Target, a Cupin type-2 domain-containing protein: MQFSCQEVNHCMIHFNDSERPFKEGDCGPKYLGSDSHSEWGVLVLKPGQGSRLYGRHFHKVVAETFYILEGSVHFWIEGKEFEGRVGDIVTVEPHEKHWLENRGDGDFRAVFIKVPFDPTDRHPF

Starting antibody Fv, numbered sequentially along each chain: VH: EVQLVESGGGLVQPGGSLRLSCAASGFSVGDGFMHWVRQAPGKGLEWVARIFLGVNIIRYADSVKGRFTISADTSKNTAYLQMNSLRAEDTAVYYCARDFYDPYLSEFAIAYWGQGTLVTVSS VL: DIQMTQSPSSLSASVGDRVTITCRASQDIGPDGKDRFAWYQQKPGKAPKLLIYWTDKLQSGVPSRFSGSGSGTDFTLTISSLQPEDFATYYCQQRTYDGDTFGQGTKVEIK

Predicted complex (target, then binder):
Amino acid sequence: MQFSCQEVNHCMIHFNDSERPFKEGDCGPKYLGSDSHSEWGVLVLKPGQGSRLYGRHFHKVVAETFYILEGSVHFWIEGKEFEGRVGDIVTVEPHEKHWLENRGDGDFRAVFIKVPFDPTDRHPF
Amino acid sequence: EVQLVESGGGLVQPGGSLRLSCAASGFSVGDGFMHWVRQAPGKGLEWVARIFLGVNIIRYADSVKGRFTISADTSKNTAYLQMNSLRAEDTAVYYCARDFYDPYLSEFAIAYWGQGTLVTVSS
Amino acid sequence: DIQMTQSPSSLSASVGDRVTITCRASQDIGPDGKDRFAWYQQKPGKAPKLLIYWTDKLQSGVPSRFSGSGSGTDFTLTISSLQPEDFATYYCQQRTYDGDTFGQGTKVEIK
Repeated sequence: MQFSCQEVNHCMIHFNDSERPFKEGDCGPKYLGSDSHSEWGVLVLKPGQGSRLYGRHFHKVVAETFYILEGSVHFWIEGKEFEGRVGDIVTVEPHEKHWLENRGDGDFRAVFIKVPFDPTDRHPF
Repeated sequence: EVQLVESGGGLVQPGGSLRLSCAASGFSVGDGFMHWVRQAPGKGLEWVARIFLGVNIIRYADSVKGRFTISADTSKNTAYLQMNSLRAEDTAVYYCARDFYDPYLSEFAIAYWGQGTLVTVSS
Repeated sequence: DIQMTQSPSSLSASVGDRVTITCRASQDIGPDGKDRFAWYQQKPGKAPKLLIYWTDKLQSGVPSRFSGSGSGTDFTLTISSLQPEDFATYYCQQRTYDGDTFGQGTKVEIK
């Protein structure tokens, strides 16, 4: 007996991220999935792009982890500054004010993972 | 098809209590945000509360904190609003509402509304 | 809580007119405020209907004569050519971590 996706209410998902739009424009966050525990996607920043001027924020309950896959990015987290590069893992904890800026010559790409799931948990500063 | 049906409205005296129900179909009440929004006669919309049961997120308007409790029961697929210490200014049509959610754009907005149930708080 | 102030409180217009309704938030919640802002239409005796979300995205089934714009604290709903069925009250709304806030409403009457 074969169960359909509708009968079990949970089905595998398979797609390429190129099939999904960025949240806005042609760069920035692209949300690729979520469940009751988390949400995740990719962040793409072209040279000179970032959240230094118009996207500085913190979370009250959400921790956000970046896994860098391409290029480099400047991090500012609670006054500490450093360059992230391919292979780096950076976790921003709740209440840590932060922004990013691609100061390199090529595209920056990272997976982002937010835990727990709370899509309203963004507070500008 | 998403449907929301409110019930439990009626006439109640000041200081009294009332529980509103919102029976949902076409989705699980626990897998997204449910809202209560009220509208006093001749007045505008006022958001009251929201719940995302699956992640235990609950928020209240300041005007109702400490008096109202939003909850949901996944076995009955129903959301509730327990209203205590009712006041004349709580007189309104109470709407149950639900977000749509696009996980790929991280978009959500209150898109599905019930018909409303009238609560009258009067001596 | 954020306060949302709409202007005007009411207006009268003729079929075919361009109508503009503005909404001002009491604080700027940054670029992310754009994706937390929506417009609703409500006809007498009916539940509200979502028109515009994310400041400028048109909800499915809503006529293209409706459009939204804005940023920061200032947001606008425009009806490019008013139709008889557009007689209604319009509400702006913004969502934050702590809750949602609606504007006080703008009643649009057809002359």

All structures and binding outcomes here were predicted by computation, and none came from an assay.

Variant 1 changed F to W at position H:52 (H: and L: mark the binder's heavy and light chains; target residues have no prefix). Per the model, the edit probably raised affinity for the target. This CDR-H2 residue lay against target F117 before and after. Elsewhere, H:F33 reached T120 and H:S106 reached K23, while H:Y101 lost its hydrogen bond to S34 and L:R95 left T120. The broader indole may have covered the nonpolar F117 ring better, though the surrounding shifts could also have contributed. This variant became the baseline.

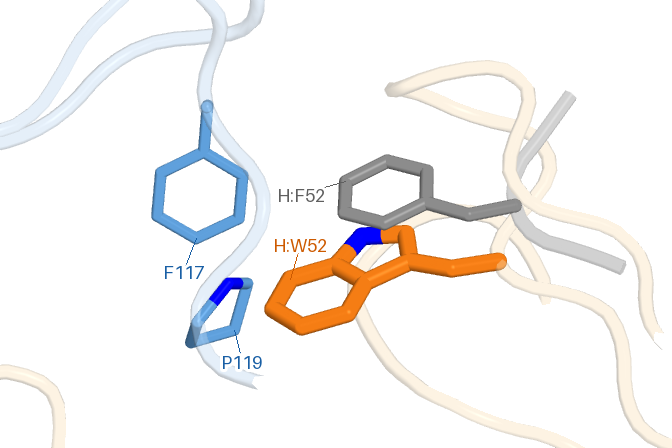
F to W at position H:52, with the old side chain gray, the new one orange, and target F117 and P119 blue. Each close-up shows one of several predicted models, with close polar atoms joined by dashes; the text follows the consensus of the predictions, so the two can differ.

Variant 2 combined S to R at position H:106, G to L at L:33 and T to S at L:96. Grafting these onto the baseline left its predicted grip about the same. In CDR-H3, H:R106 kept the serine's contacts with K23 and Y31, reached P119 and formed a salt bridge with E39, but also approached the positive K114. In CDR-L1, L:L33 settled against R122 and P124, where glycine had made no lasting contact. L:96 still only grazed T120. Charge repulsion and a lost salt bridge between L:D35 and R122 may have offset the gains. The edits were not kept.

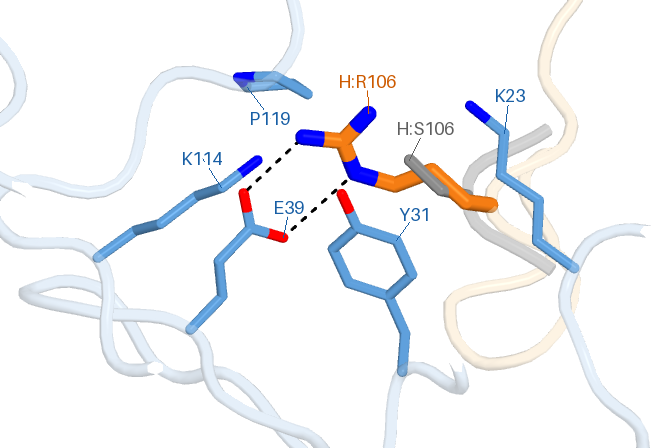
S to R at position H:106, with target K23, Y31, E39, K114 and P119.

Variant 3 changed L to R at position H:105, S to N at H:106 and D to E at L:98. As modelled, the binder was about as sticky toward the target as before. H:R105 retained P21 and added K23, while H:N106 left K23 and hydrogen-bonded to Y31. The longer acid at L:98 turned a glancing contact with K60 into a salt bridge. These polar pairings may only have repaid the cost of displacing water. The baseline stood.

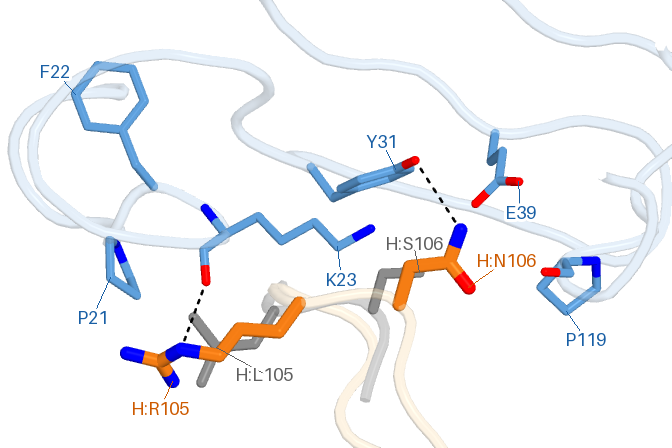
L to R at position H:105 and S to N at H:106, with target P21, K23 and Y31.

Variant 4 carried V to A at position H:55, G to S at L:30 and R to Q at L:36. Its computed grip was neither clearly tighter nor looser. The smaller H:A55 kept F117 but lost S36, and L:30 still only brushed P124. L:Q36 gave up the arginine's hydrogen bonds to the backbone of P119 and T120, but also removed a positive charge from beside R122. That relief, with new backbone hydrogen bonds from H:L105 and H:S106 to K23, may have balanced the losses. None of the edits was retained.

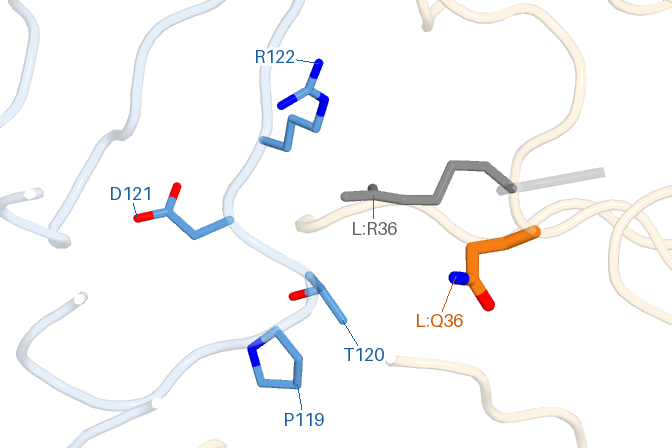
R to Q at position L:36, with target P119, T120, D121 and R122.

Variant 5 introduced G to H at position H:54, I to V at H:57 and S to D at H:106. With these edits, the modelled complex appeared less stable than the baseline. H:54 still skimmed S36, and H:57 still rested on D118. H:D106 formed a salt bridge with K23 but sat close to the negative E39. Repulsion between the acids was a plausible cause, although the aspartate was not tested alone. The edits were dropped.

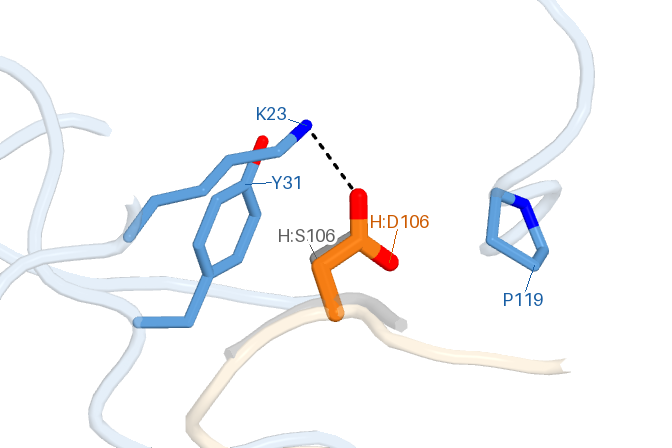
S to D at position H:106, with target K23, Y31 and P119.

Variant 6 changed only G to R at position H:54. According to the model, this probably did not alter affinity. Like glycine, arginine hardly met S36, suggesting an edge position with room for a long side chain but no partner for it. L:P31 lost contact with Y54 at no evident cost. The baseline was unchanged.

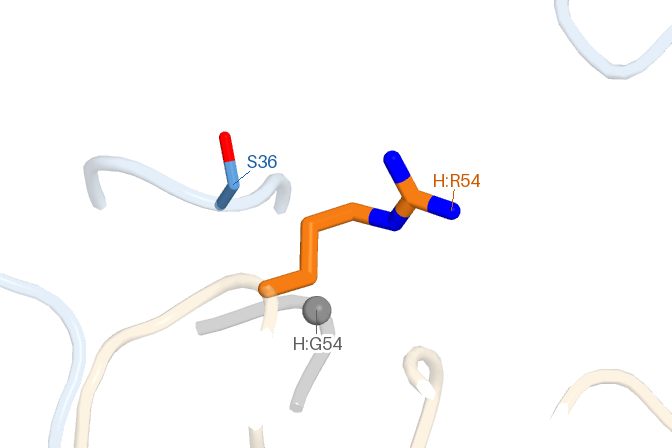
G to R at position H:54, with target S36.

Variant 7 changed R to S at position H:59. Placing this edit on the baseline left the expected grip essentially unchanged. The arginine had formed a salt bridge with D118, whereas the short serine made no stable contact. H:F108 also came away from T120. Neither interaction therefore seemed essential. The edit was not carried forward.

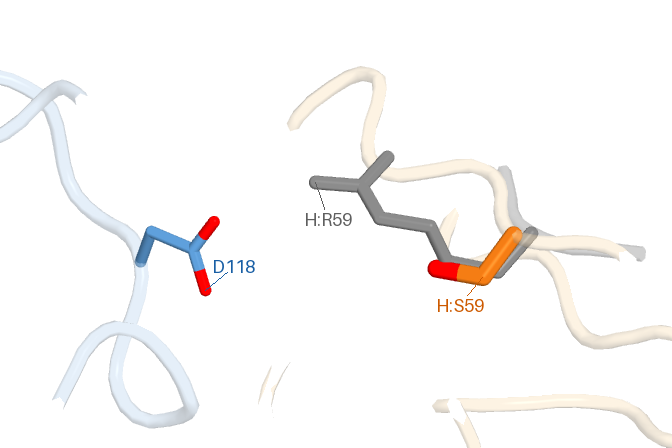
R to S at position H:59, with target D118.

Variant 8 combined R to W at position H:50, G to V at L:30 and P to L at L:31. In the prediction, these made the binder less sticky toward the target. H:W50 pressed against T120, which arginine had only grazed. L:V30 lost a faint contact with P124, and L:31 moved from Y54 to P124. H:S106 traded packing against K23 for a backbone hydrogen bond, and H:F108 left T120. Removing proline may have loosened CDR-L1, but the contacts did not single out a cause. The baseline stayed.

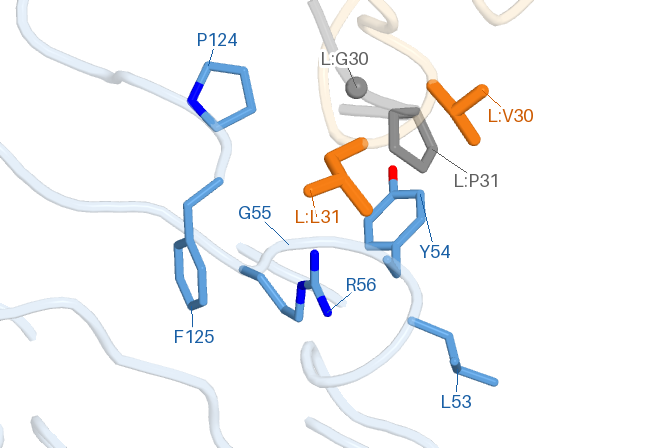
P to L at position L:31 and G to V at L:30, with target Y54, G55 and P124.

Variant 9 carried D to Y at position L:32, K to E at L:57 and Y to D at L:97. Its predicted grip was far looser than before. The model could not place the binder reliably, so only the old contacts were informative. L:D32 had made a backbone hydrogen bond to R122, L:K57 had no regular partner, and L:Y97 in CDR-L3 had lain against K60, T120, D121 and H123. Replacing that broad ring with a small acid near D121 was a likely liability, though the other edits could have shared the blame. All were discarded.

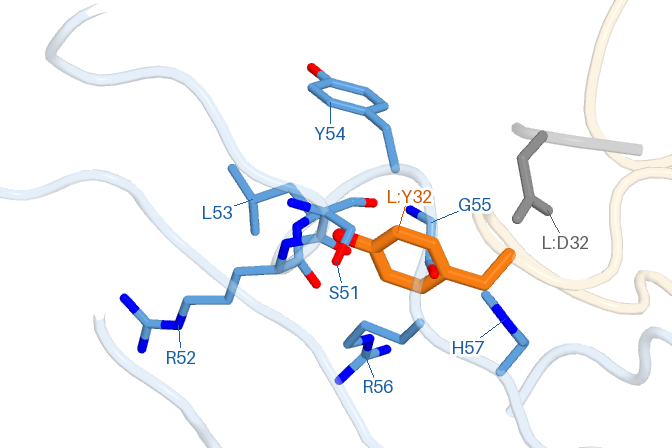
D to Y at position L:32, laid onto the baseline pose, with target S51 through H57.

Variant 10 changed S to N at position H:106, G to P at L:30 and D to Q at L:32. The computed complex appeared about as stable as the baseline. H:N106 stayed against K23 and Y31 and added a hydrogen bond to K23, while L:P30 remained at the fringe of P124. L:Q32 preserved the backbone hydrogen bond to R122, which suggested that this contact did not require an acidic side chain. The edits were not adopted.

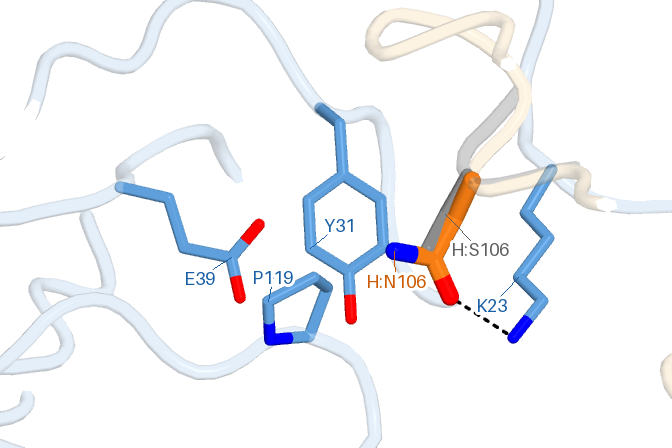
S to N at position H:106, with target K23, Y31, E39 and P119.

Variant 11 introduced S to K at position H:106, P to R at L:31 and D to S at L:35. Per the model, these probably lowered affinity by a large margin. H:K106 kept Y31 but lost K23. L:R31 left Y54 and hydrogen-bonded to the F125 backbone, bringing its charge near R56. L:S35 lost the aspartate's salt bridges with K23 and R122. Although H:E107 now paired with K23, H:Y104 came off R20 and L32, and H:L105 came off P21. Adding positive charges while removing an acid probably suited this basic surface poorly, but no edit was isolated. The baseline was retained.

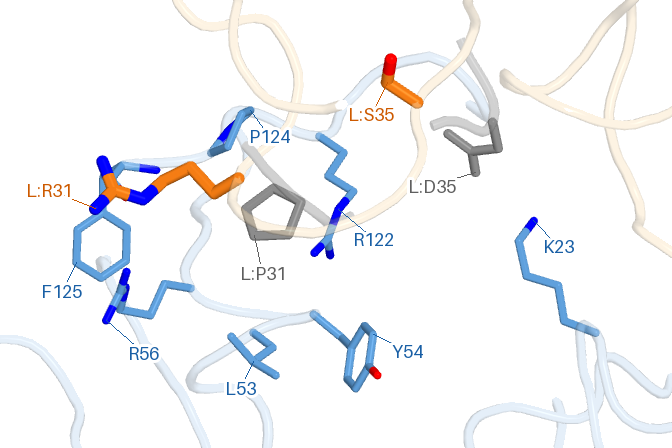
P to R at position L:31 and D to S at L:35, with target K23, Y54, R56, R122 and F125.

Variant 12 changed R to P at position L:36. Grafted onto the baseline, the edit left the modelled grip much as it was. Proline made no lasting contact, removing both the hydrogen bonds to the P119 and T120 backbone and the like charge beside R122. L:D35 lost its salt bridge with K23, while H:L105 and H:S106 gained backbone hydrogen bonds to that lysine. As in variant 4, gains and losses seemed to cancel. The edit was set aside.

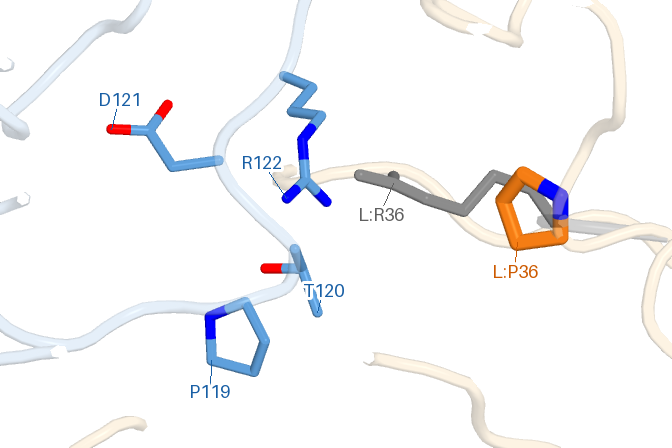
R to P at position L:36, with target P119, T120, D121 and R122.

Variant 13 combined Y to M at position H:101, P to I at H:103 and S to W at H:106. These CDR-H3 edits were predicted to render the binder less sticky. H:M101 lost the tyrosine's light contacts with E39 and F117. H:I103 leaned on F117, whereas proline had brushed Y31 and S34. H:W106 met K23 and Y31 just as serine had, so its bulk brought no new partner. The contacts did not clearly explain the decline, though altered loop shape was a possibility. The edits were dropped.

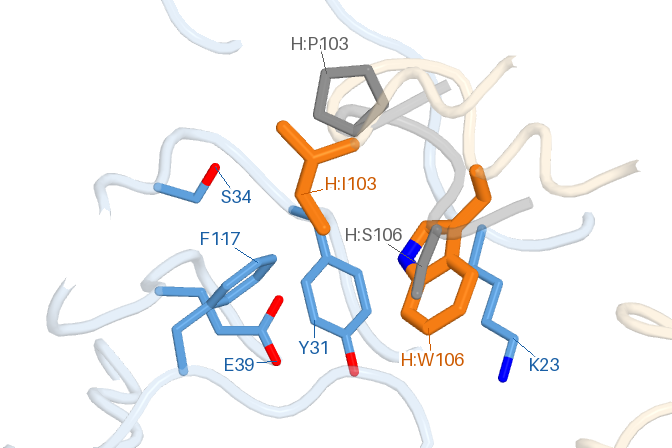
S to W at position H:106 and P to I at H:103, with target K23, Y31, S34, E39 and F117.

Variant 14 changed T to Q at position L:96. Its expected grip was about as tight as before. Threonine had scarcely reached T120, and glutamine found no steady partner. Its neighbours gained contacts, L:Y97 with V61 and L:D98 through a salt bridge with K60, without evident benefit. The side chain at L:96 seemed to matter little, and the baseline stood.

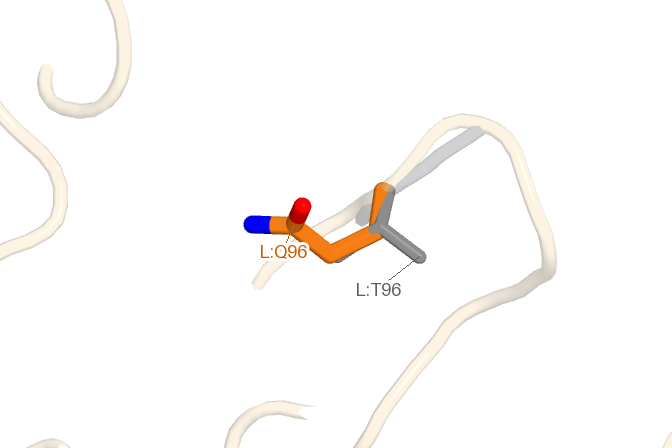
T to Q at position L:96, with no target residue near enough to be drawn.

Variant 15 carried I to L at position L:29, G to L at L:33 and T to S at L:96. With these edits, the predicted complex appeared more stable than the baseline. L:L33 rested on P124, a nonpolar contact that glycine had lacked, while L:29 and L:96 still only grazed P124 and T120, respectively. L:P31 shifted from Y54 to R52 and G55, H:S106 gained a hydrogen bond to R122, and H:F108 left T120. The same L:33 and L:96 edits had brought no gain in variant 2. Either L:L29 helped, perhaps by reseating CDR-L1, or H:R106 had masked a benefit there, or both. This variant became the baseline.

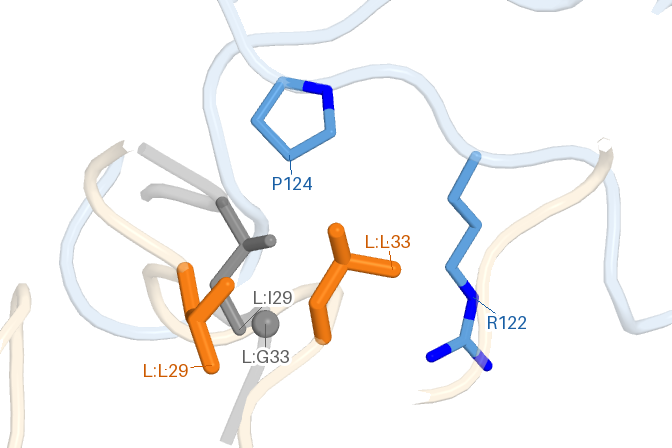
G to L at position L:33 and I to L at L:29, with target R122 and P124.

The best design overall was variant 15, which carried F to W at position H:52, I to L at L:29, G to L at L:33 and T to S at L:96. It was predicted to bind far better than the starting Fv, and its interface was modelled with confidence.

Final sequence: VH: EVQLVESGGGLVQPGGSLRLSCAASGFSVGDGFMHWVRQAPGKGLEWVARIWLGVNIIRYADSVKGRFTISADTSKNTAYLQMNSLRAEDTAVYYCARDFYDPYLSEFAIAYWGQGTLVTVSS VL: DIQMTQSPSSLSASVGDRVTITCRASQDLGPDLKDRFAWYQQKPGKAPKLLIYWTDKLQSGVPSRFSGSGSGTDFTLTISSLQPEDFATYYCQQRSYDGDTFGQGTKVEIK

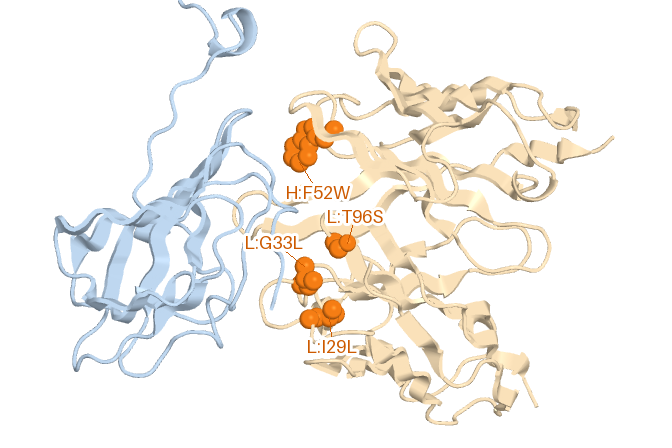
The whole final complex, with the target pale blue, the binder pale orange and the side chains that differ from the start as orange spheres.

Taken together, the predictions favored aromatic and nonpolar side chains along the target loop from F117 to P124. Tryptophan at H:52, against F117, was the only edit that helped on its own. In the best design it was joined by H:V55 on F117, H:I57 on D118, H:F108 on P119, H:F33 on T120 and L:Y97 across K60, T120, D121 and H123. Leucine at L:33, on P124, was favored only together with the L:29 and L:96 edits. Beyond that loop, H:Y104 and H:L105 covered R20, L32, P21 and K23, and L:W54 lay against K23 and E24.

Near the basic K23 and R122, the predictions favored keeping an acid at L:35 and a small, neutral polar residue at H:106, where serine was retained and asparagine tolerated. Arginine also passed at H:106, while aspartate, lysine and tryptophan appeared only in variants predicted to bind less well. Those substitutions looked best avoided, as did replacing L:Y97, L:D35 or the prolines at L:31 and H:103, though each warning rested on combined edits. H:54, H:59, L:36 and L:96 tolerated the changes tried singly, and extra salt bridges were not enough to improve predicted binding.